# Fitting a minibinder to a basic, tyrosine-bearing surface

How do you grip a surface where positive charges sit among aromatic and aliphatic side chains, many of them on loops? A binder has to cover the greasy parts while leaving the polar groups either a partner or access to water. That was the problem posed by the Ner winged helix-turn-helix DNA-binding domain-containing protein from Deltaproteobacteria bacterium RIFOXYD12_FULL_56_24.

Target sequence: MDNQKPPQKPAERRAWIKYRLELAGYNFAKLSREHGLYRTAAKIALDKPYPRMERAIAEKIGVPPEVIWPERYQPVKQNSKRRRHKQ

Starting minibinder, 77 residues: SREELARQQQFIPEIGRGNEDLLDSFVPYLSGQDLDAEAINAIAMHLERVLNAESDEERERGFRRAMEVLERYYAQQ

Folding the sequences together gives this model.
Amino acid sequence: MDNQKPPQKPAERRAWIKYRLELAGYNFAKLSREHGLYRTAAKIALDKPYPRMERAIAEKIGVPPEVIWPERYQPVKQNSKRRRHKQ
Amino acid sequence: SREELARQQQFIPEIGRGNEDLLDSFVPYLSGQDLDAEAINAIAMHLERVLNAESDEERERGFRRAMEVLERYYAQQ
Repeated sequence: MDNQKPPQKPAERRAWIKYRLELAGYNFAKLSREHGLYRTAAKIALDKPYPRMERAIAEKIGVPPEVIWPERYQPVKQNSKRRRHKQ
Repeated sequence: SREELARQQQFIPEIGRGNEDLLDSFVPYLSGQDLDAEAINAIAMHLERVLNAESDEERERGFRRAMEVLERYYAQQ
């Protein structure tokens, strides 16, 4: 596993995130509690969009959240039509 | 739906009987539902307060707050 780049397959990405957090001295429970949340809150970000926890995870890992989860940070989600901005 | 709300609310009393492991199982269950992450965390925090409550008043408040989050979510559907 490339320690510098997040893998994009879901199971591999989850393992990479856990590994990178451990290198920073964190686990999901510790990160969640640091933010005043339930101990599994950071794990929710692994399953569905949770920008607050995505930013917290990204900060500890040292990689922008849009690099870890590029699919969540698209300008227009799954819309093949032009965005509503000017043309 | 009201039926899904009623079913989800059935788990809250079981958690309130002091079963912390059931709460840890309930959060992934909710993550499989059409709830957003912030609602799931709010429910979990209220139920954790139920588990740690020192009085019946605190316990009842925690239950009511968790139920309100679920009810509010389904009212927005």

The binder met the target with helix 2, helix 3 and the loop between them. Each round mutated the parent sequence, meaning the best binder so far, and was compared with it. All structures and binding effects here were computed and would need confirming by experiment.

## 1. S25D

Binder S25, on helix 2, had no lasting contact with the target. The S25D variant was predicted to bind about as strongly as the parent sequence, and was not kept. The aspartate found no partner either, so its charge apparently went unused.

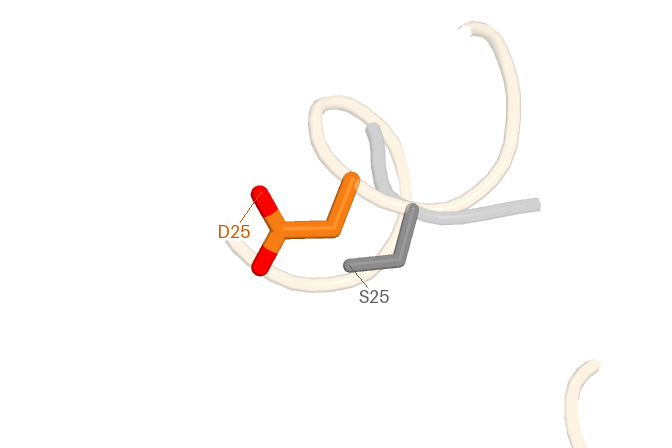
S25D, with no target residue near enough to draw; close-ups show old side chains in gray, new ones in orange and target residues in blue. Only one of the repeated predictions is pictured each time, with dashes for its possible hydrogen bonds; the text counts only contacts that most of the models share.

## 2. D24W+V27M+E38N+I40E

On helix 2, D24 hydrogen-bonded to target Y38 and paired with R39, while V27 lay against target Y38 and I44. On helix 3, E38 grazed target Y50, and I40 rested on target I44 and K48.

Under these mutations, predicted affinity moved downward, and the binder could not be placed reliably. Losing a salt bridge and charging a hydrophobic contact were both plausible causes, but neither was isolated.

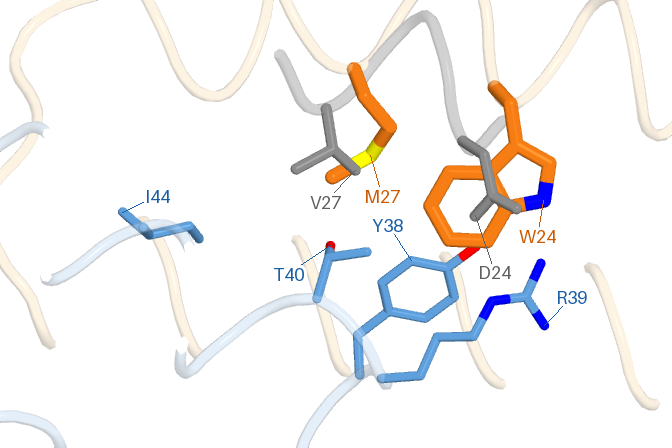
D24W and V27M laid onto the parent pose, with target Y38, R39, T40 and I44.

## 3. S25E

This round put a longer acid in place of binder S25, which had no steady target partner. The computed call on S25E: no real difference, so serine stayed. Glutamate also failed to engage, although binder E38 settled against target Y50. Extra negative charge seemed to be of little use here.

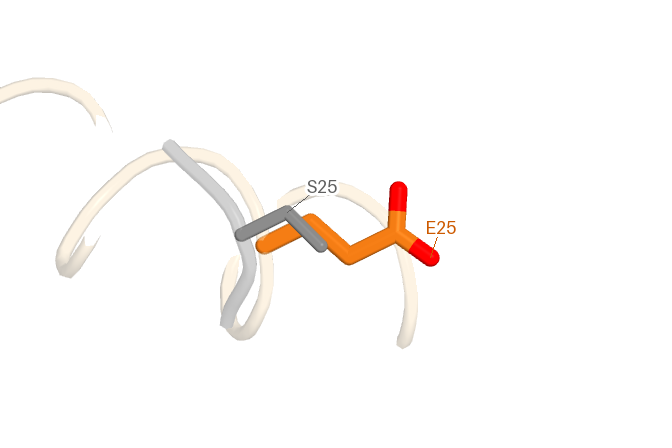
S25E, with no target residue close enough to show.

## 4. N41R

N41, on helix 3, touched target L37 and hydrogen-bonded to the backbone of target Y38. I'd call N41R a predicted loser for binding. No dependable complex emerged. Arginine may have been too long to reproduce the backbone bond, and it brought positive charge to an already basic surface.

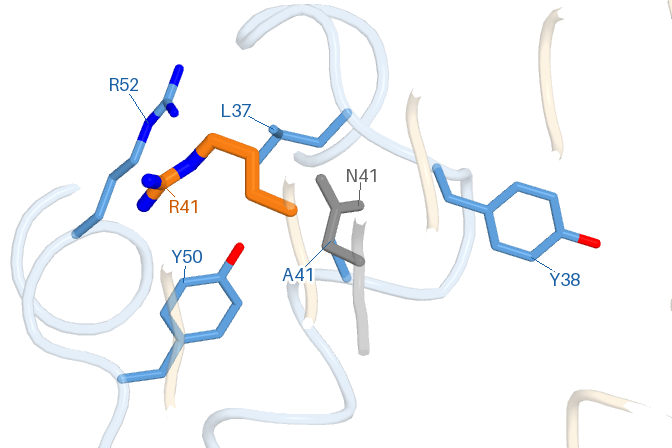
N41R overlaid on the parent pose, near target L37, Y38, A41, Y50 and R52.

## 5. L35P

In the binder's loop, L35 made a backbone hydrogen bond to target K48. When L35P was introduced, modelled binding declined, and the docking became uncertain. Proline restricts the backbone and could have bent the loop away from that lysine.

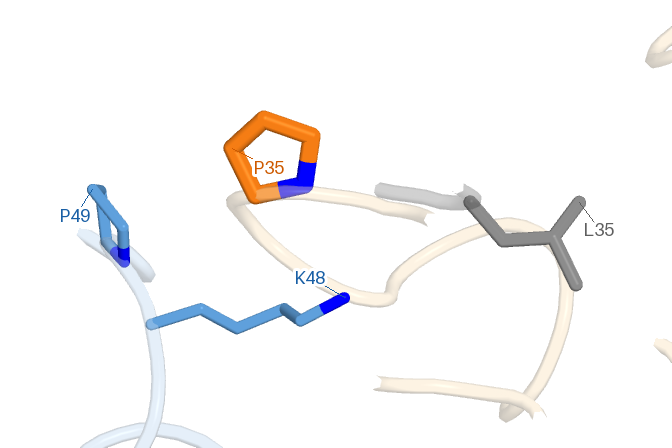
L35P laid onto the parent pose beside target K48 and P49.

## 6. V27Y

Binder V27 sat against target Y38 and I44. For V27Y, predicted binding was lower. No trustworthy arrangement was found, so I can only infer that a space suited to valine could not take a tyrosine ring.

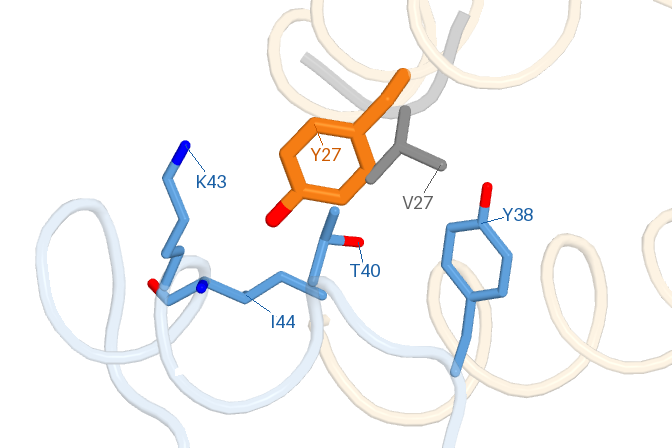
V27Y with target Y38, T40, K43 and I44.

## 7. S31F

S31, near the end of helix 2, made another backbone hydrogen bond to target K48. The S31F variant was expected to bind less strongly, and its position on the target was unresolved. A backbone bond does not require serine, but a bulky ring could have crowded the lysine's approach.

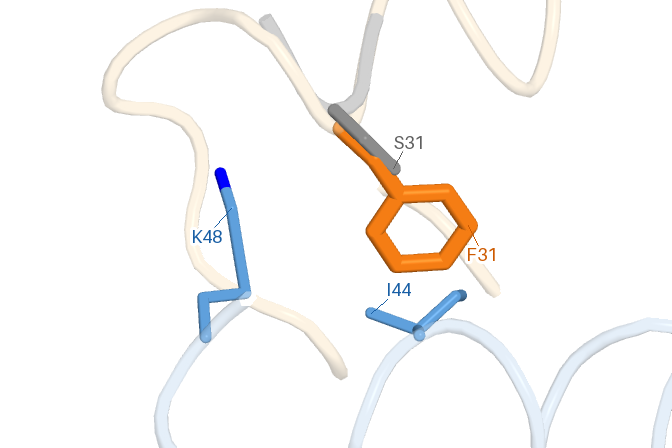
S31F superimposed on the parent pose, with target I44 and K48.

## 8. E38G

Binder E38, early in helix 3, only brushed target Y50. Under E38G, computed affinity hardly moved, and the starting design remained the parent sequence. Glycine kept the same marginal contact, suggesting that the glutamate contributed little.

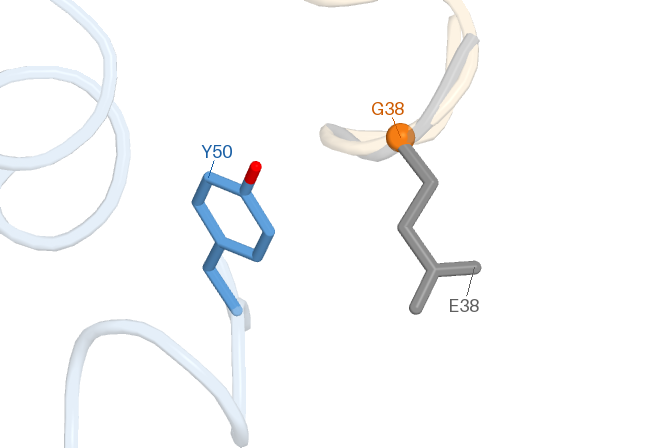
E38G beside target Y50.

## 9. A44E

Binder A44, on helix 3, rested its methyl group against target Y38. The computed call on A44E: far better, making this the new parent sequence.

The glutamate lay against target L37, A41 and I44, hydrogen-bonded to T40 and the backbone of A41, and shared a backbone-to-backbone bond with Y38. Those polar partners probably compensated for taking a carboxylate out of water. Elsewhere, binder N41 left target L37 and Y38 to bond with Y50, binder I40 and V27 reached target Y50 and T40 respectively, and binder L35 lost its bond to target K48.

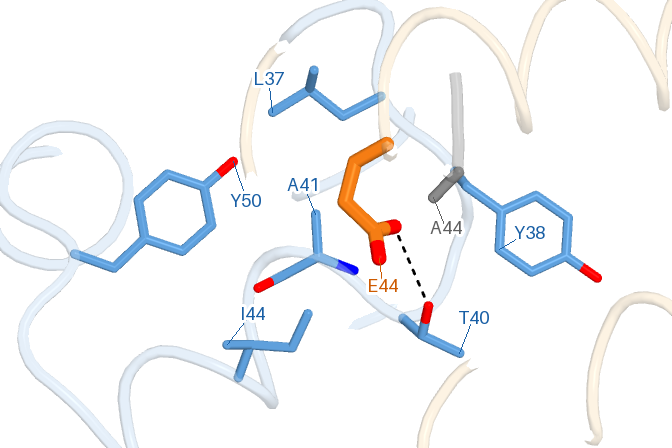
A44E, with the old binder laid onto the new pose, among target L37, Y38, T40, A41, I44 and Y50.

## 10. N41F

Binder N41 now lay against target Y50 and hydrogen-bonded to both Y50 and R52. I'd call N41F a heavy loser in the predictions. The ring touched target L37 and R52 but could not replace those bonds, and binder E44 lost its own to target T40 and A41. The damage apparently spread through the polar network.

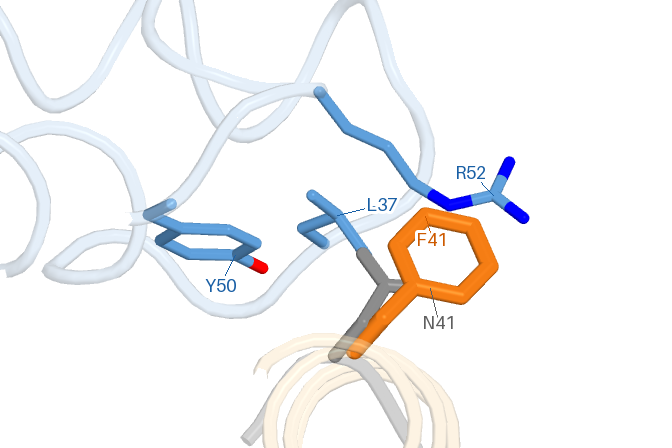
N41F with target L37, Y50 and R52.

## 11. D24R+Q33R+N41D+E48A

Binder D24 held target Y38 and R39, loop residue Q33 made a backbone bond to target K48, and N41 bonded to target Y50 and R52. On helix 3, E48 covered target G36, L37 and Y38.

With all four mutations in the parent sequence, predicted binding declined sharply, leaving no credible pose. Placing arginine opposite target R39 was an obvious suspect, though the other changes could have shared the blame.

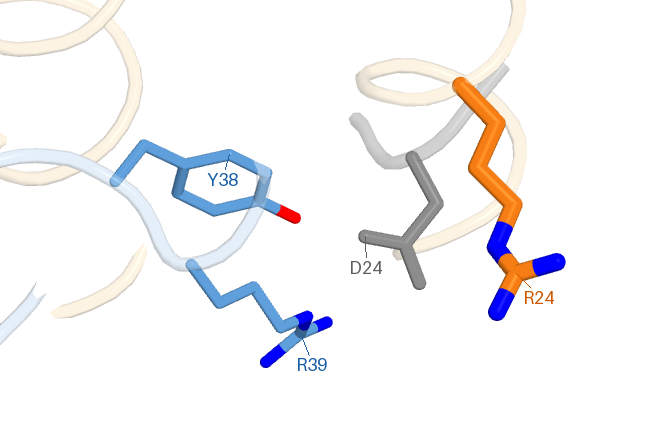
D24R laid onto the parent pose, facing target Y38 and R39.

## 12. L30M

L30, on helix 2, made only glancing contact with target K48. For L30M, modelled binding was higher, and the mutation was carried forward. Methionine merely skimmed target I44, so the contacts did not explain the gain.

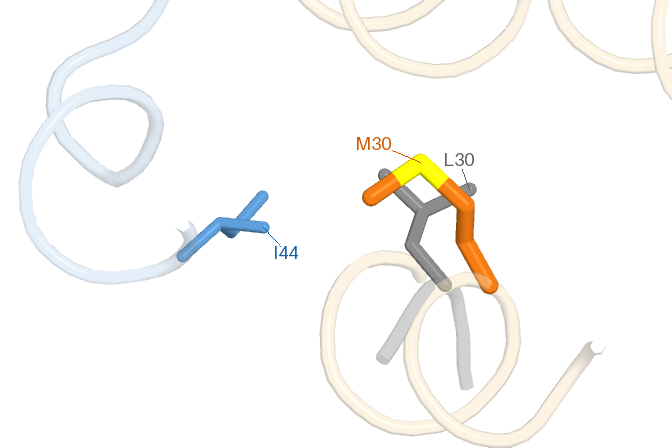
L30M next to target I44.

## 13. L23R+D34F+N41W+E44D

L23, on helix 2, leaned on target Y38, and loop residue D34 grazed target K48. Binder N41 bonded to target Y50 and R52, while E44 held its network around target T40 and A41. This variant was predicted to bind less strongly.

It adopted a different pose. Binder W41 lay on target I44, K48 and Y50 and bonded to the P49 backbone, D44 engaged target Y50 and R52, and F34 had no steady partner. Binder R23 ended up near target R52 and R55. Repulsion there, or the loss of the old network, may have outweighed the new contacts.

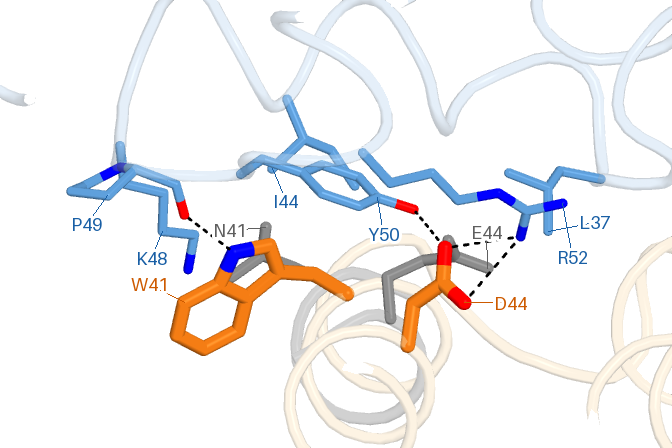
E44D and N41W, with the old binder laid onto the new pose, near target L37, I44, K48, P49, Y50 and R52.

## 14. L35F

In this parent sequence, loop residue L35 scarcely reached target K48. Under L35F, predicted affinity moved far downward, with no well-defined complex. So slight a contact could not explain that; perhaps the ring disturbed the binder's own loop packing.

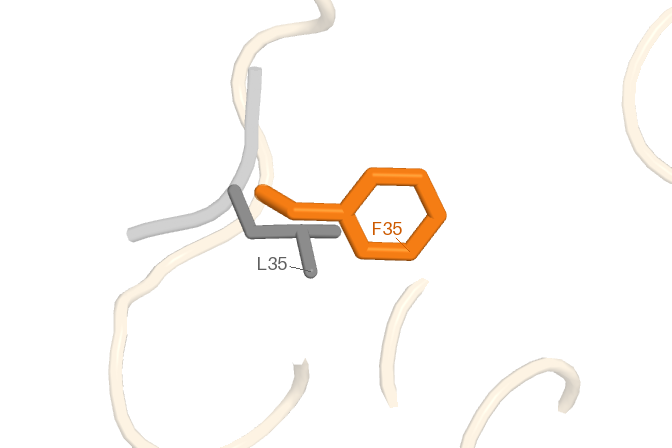
L35F, with no target residue within drawing distance.

## 15. E44Q

Binder E44 touched target L37, A41 and I44 and hydrogen-bonded with Y38, T40 and A41. The computed call on its neutral counterpart, E44Q: far worse.

The pose shifted. Glutamine lay on target Y38 and kept a bond to T40, but not to the A41 backbone, and binder I40 and N41 lost contacts with target Y50. Some contacts from the starting design returned, evidently without compensating. The previous pose probably depended on a carboxylate, which accepts hydrogen bonds at both oxygens.

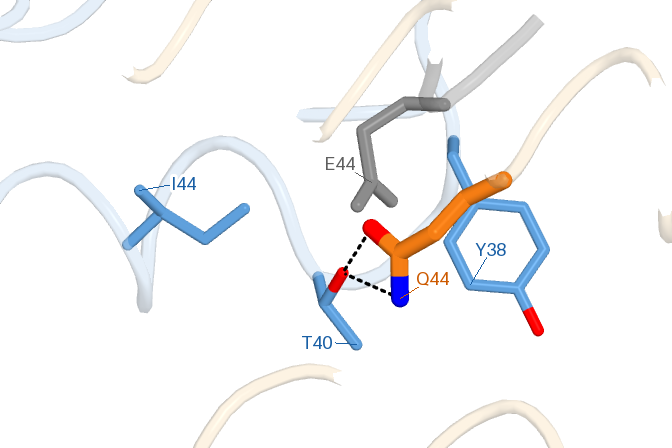
E44Q, with the old binder laid onto the new pose, beside target Y38, T40 and I44.

## 16. P13L+P28A+L35I+E44A

P13 in helix 1 and P28 in helix 2 had no lasting target contacts. Binder L35 brushed target K48, and E44 held its hydrogen bonds to target Y38, T40 and A41. I'd call this combination a predicted winner, and it became the parent sequence.

The pose shifted, with binder A44 back on target Y38 and I35 making a backbone bond to target K48. Binder E20 and D21 gained contacts with target R39, and D24 with target T40, while I40 and N41 let go of target Y50. Neither proline replacement engaged the target. Removing prolines may have steadied the helices enough to offset losing the glutamate, but no single mutation could be credited.

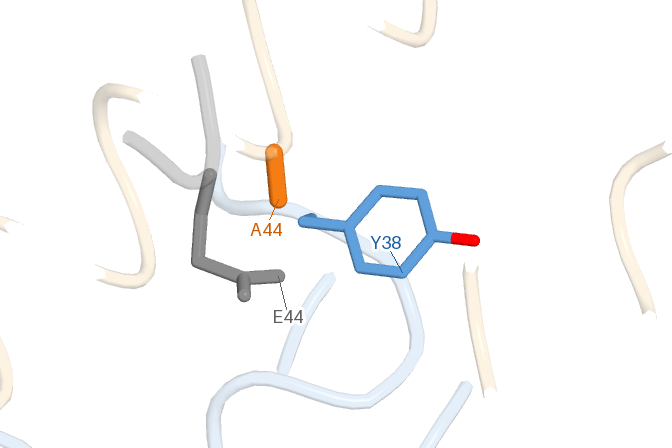
E44A, with the old binder laid onto the new pose, against target Y38.

## 17. I40K

Binder I40 nestled against target I44 and K48. When I40K entered the parent sequence, computed binding declined steeply, and no reliable placement remained. The likely cause was trading a hydrophobic contact for a positive charge beside the target's lysine.

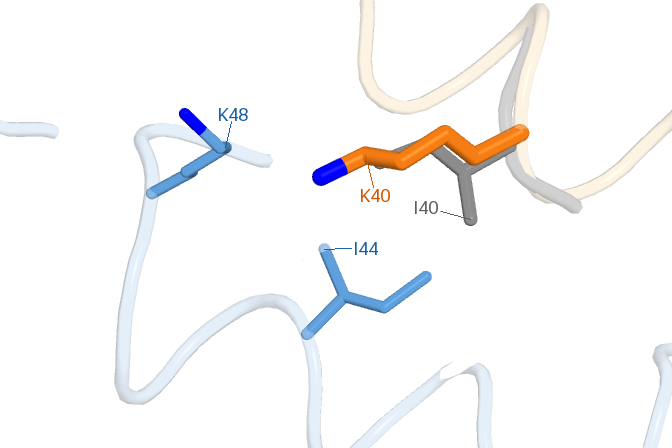
I40K with target I44 and K48.

## 18. D21W+L23F+D36S+A44V

D21, on helix 2, formed a salt bridge with target R39. Binder L23 and A44 both touched target Y38, and loop residue D36 had no steady partner. For this set, predicted binding was much lower, so it was dropped.

W21 lost the salt bridge, and S36 only grazed target K48. F23 and V44 still met target Y38, but binder D24 and V27 lost their hold on it. The larger side chains may have crowded their neighbours off the tyrosine, although that effect could not be separated from the lost charges.

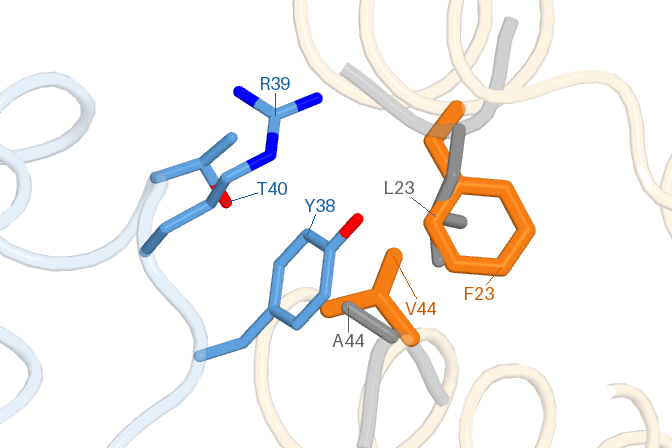
A44V and L23F with target Y38, R39 and T40.

## What this target wants from a binder

The best design came from round 16. It carried P13L+P28A+L30M+L35I and was predicted to bind far better than the start.

Final sequence: SREELARQQQFILEIGRGNEDLLDSFVAYMSGQDIDAEAINAIAMHLERVLNAESDEERERGFRRAMEVLERYYAQQ

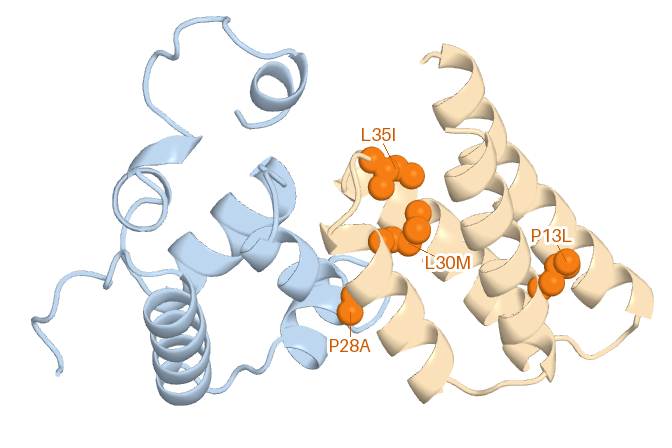
The final complex, with the target pale blue, the binder pale orange and side chains that differ from the start as orange spheres.

The predictions favored surrounding target Y38 with aliphatic side chains at binder L23, V27, A44 and M45, and covering target I44 and K48 with A37 and I40. They favored acids with specific partners: binder E20, D21 and D24 at target R39, and binder E48 at target R33. Backbone bonds from binder positions 31, 33 and 35 held target K48, with leucine or isoleucine suiting position 35. Methionine was preferred at 30 and asparagine at 41. Position 44 supported two poses: glutamate far outperformed alanine as a single change, yet alanine served in the best design alongside the proline replacements and L35I.

On the binder, the predictions argued against aromatic rings at 27, 31, 35 and 41, proline at 35, glutamine at 44, and positive charge at 40 or 41.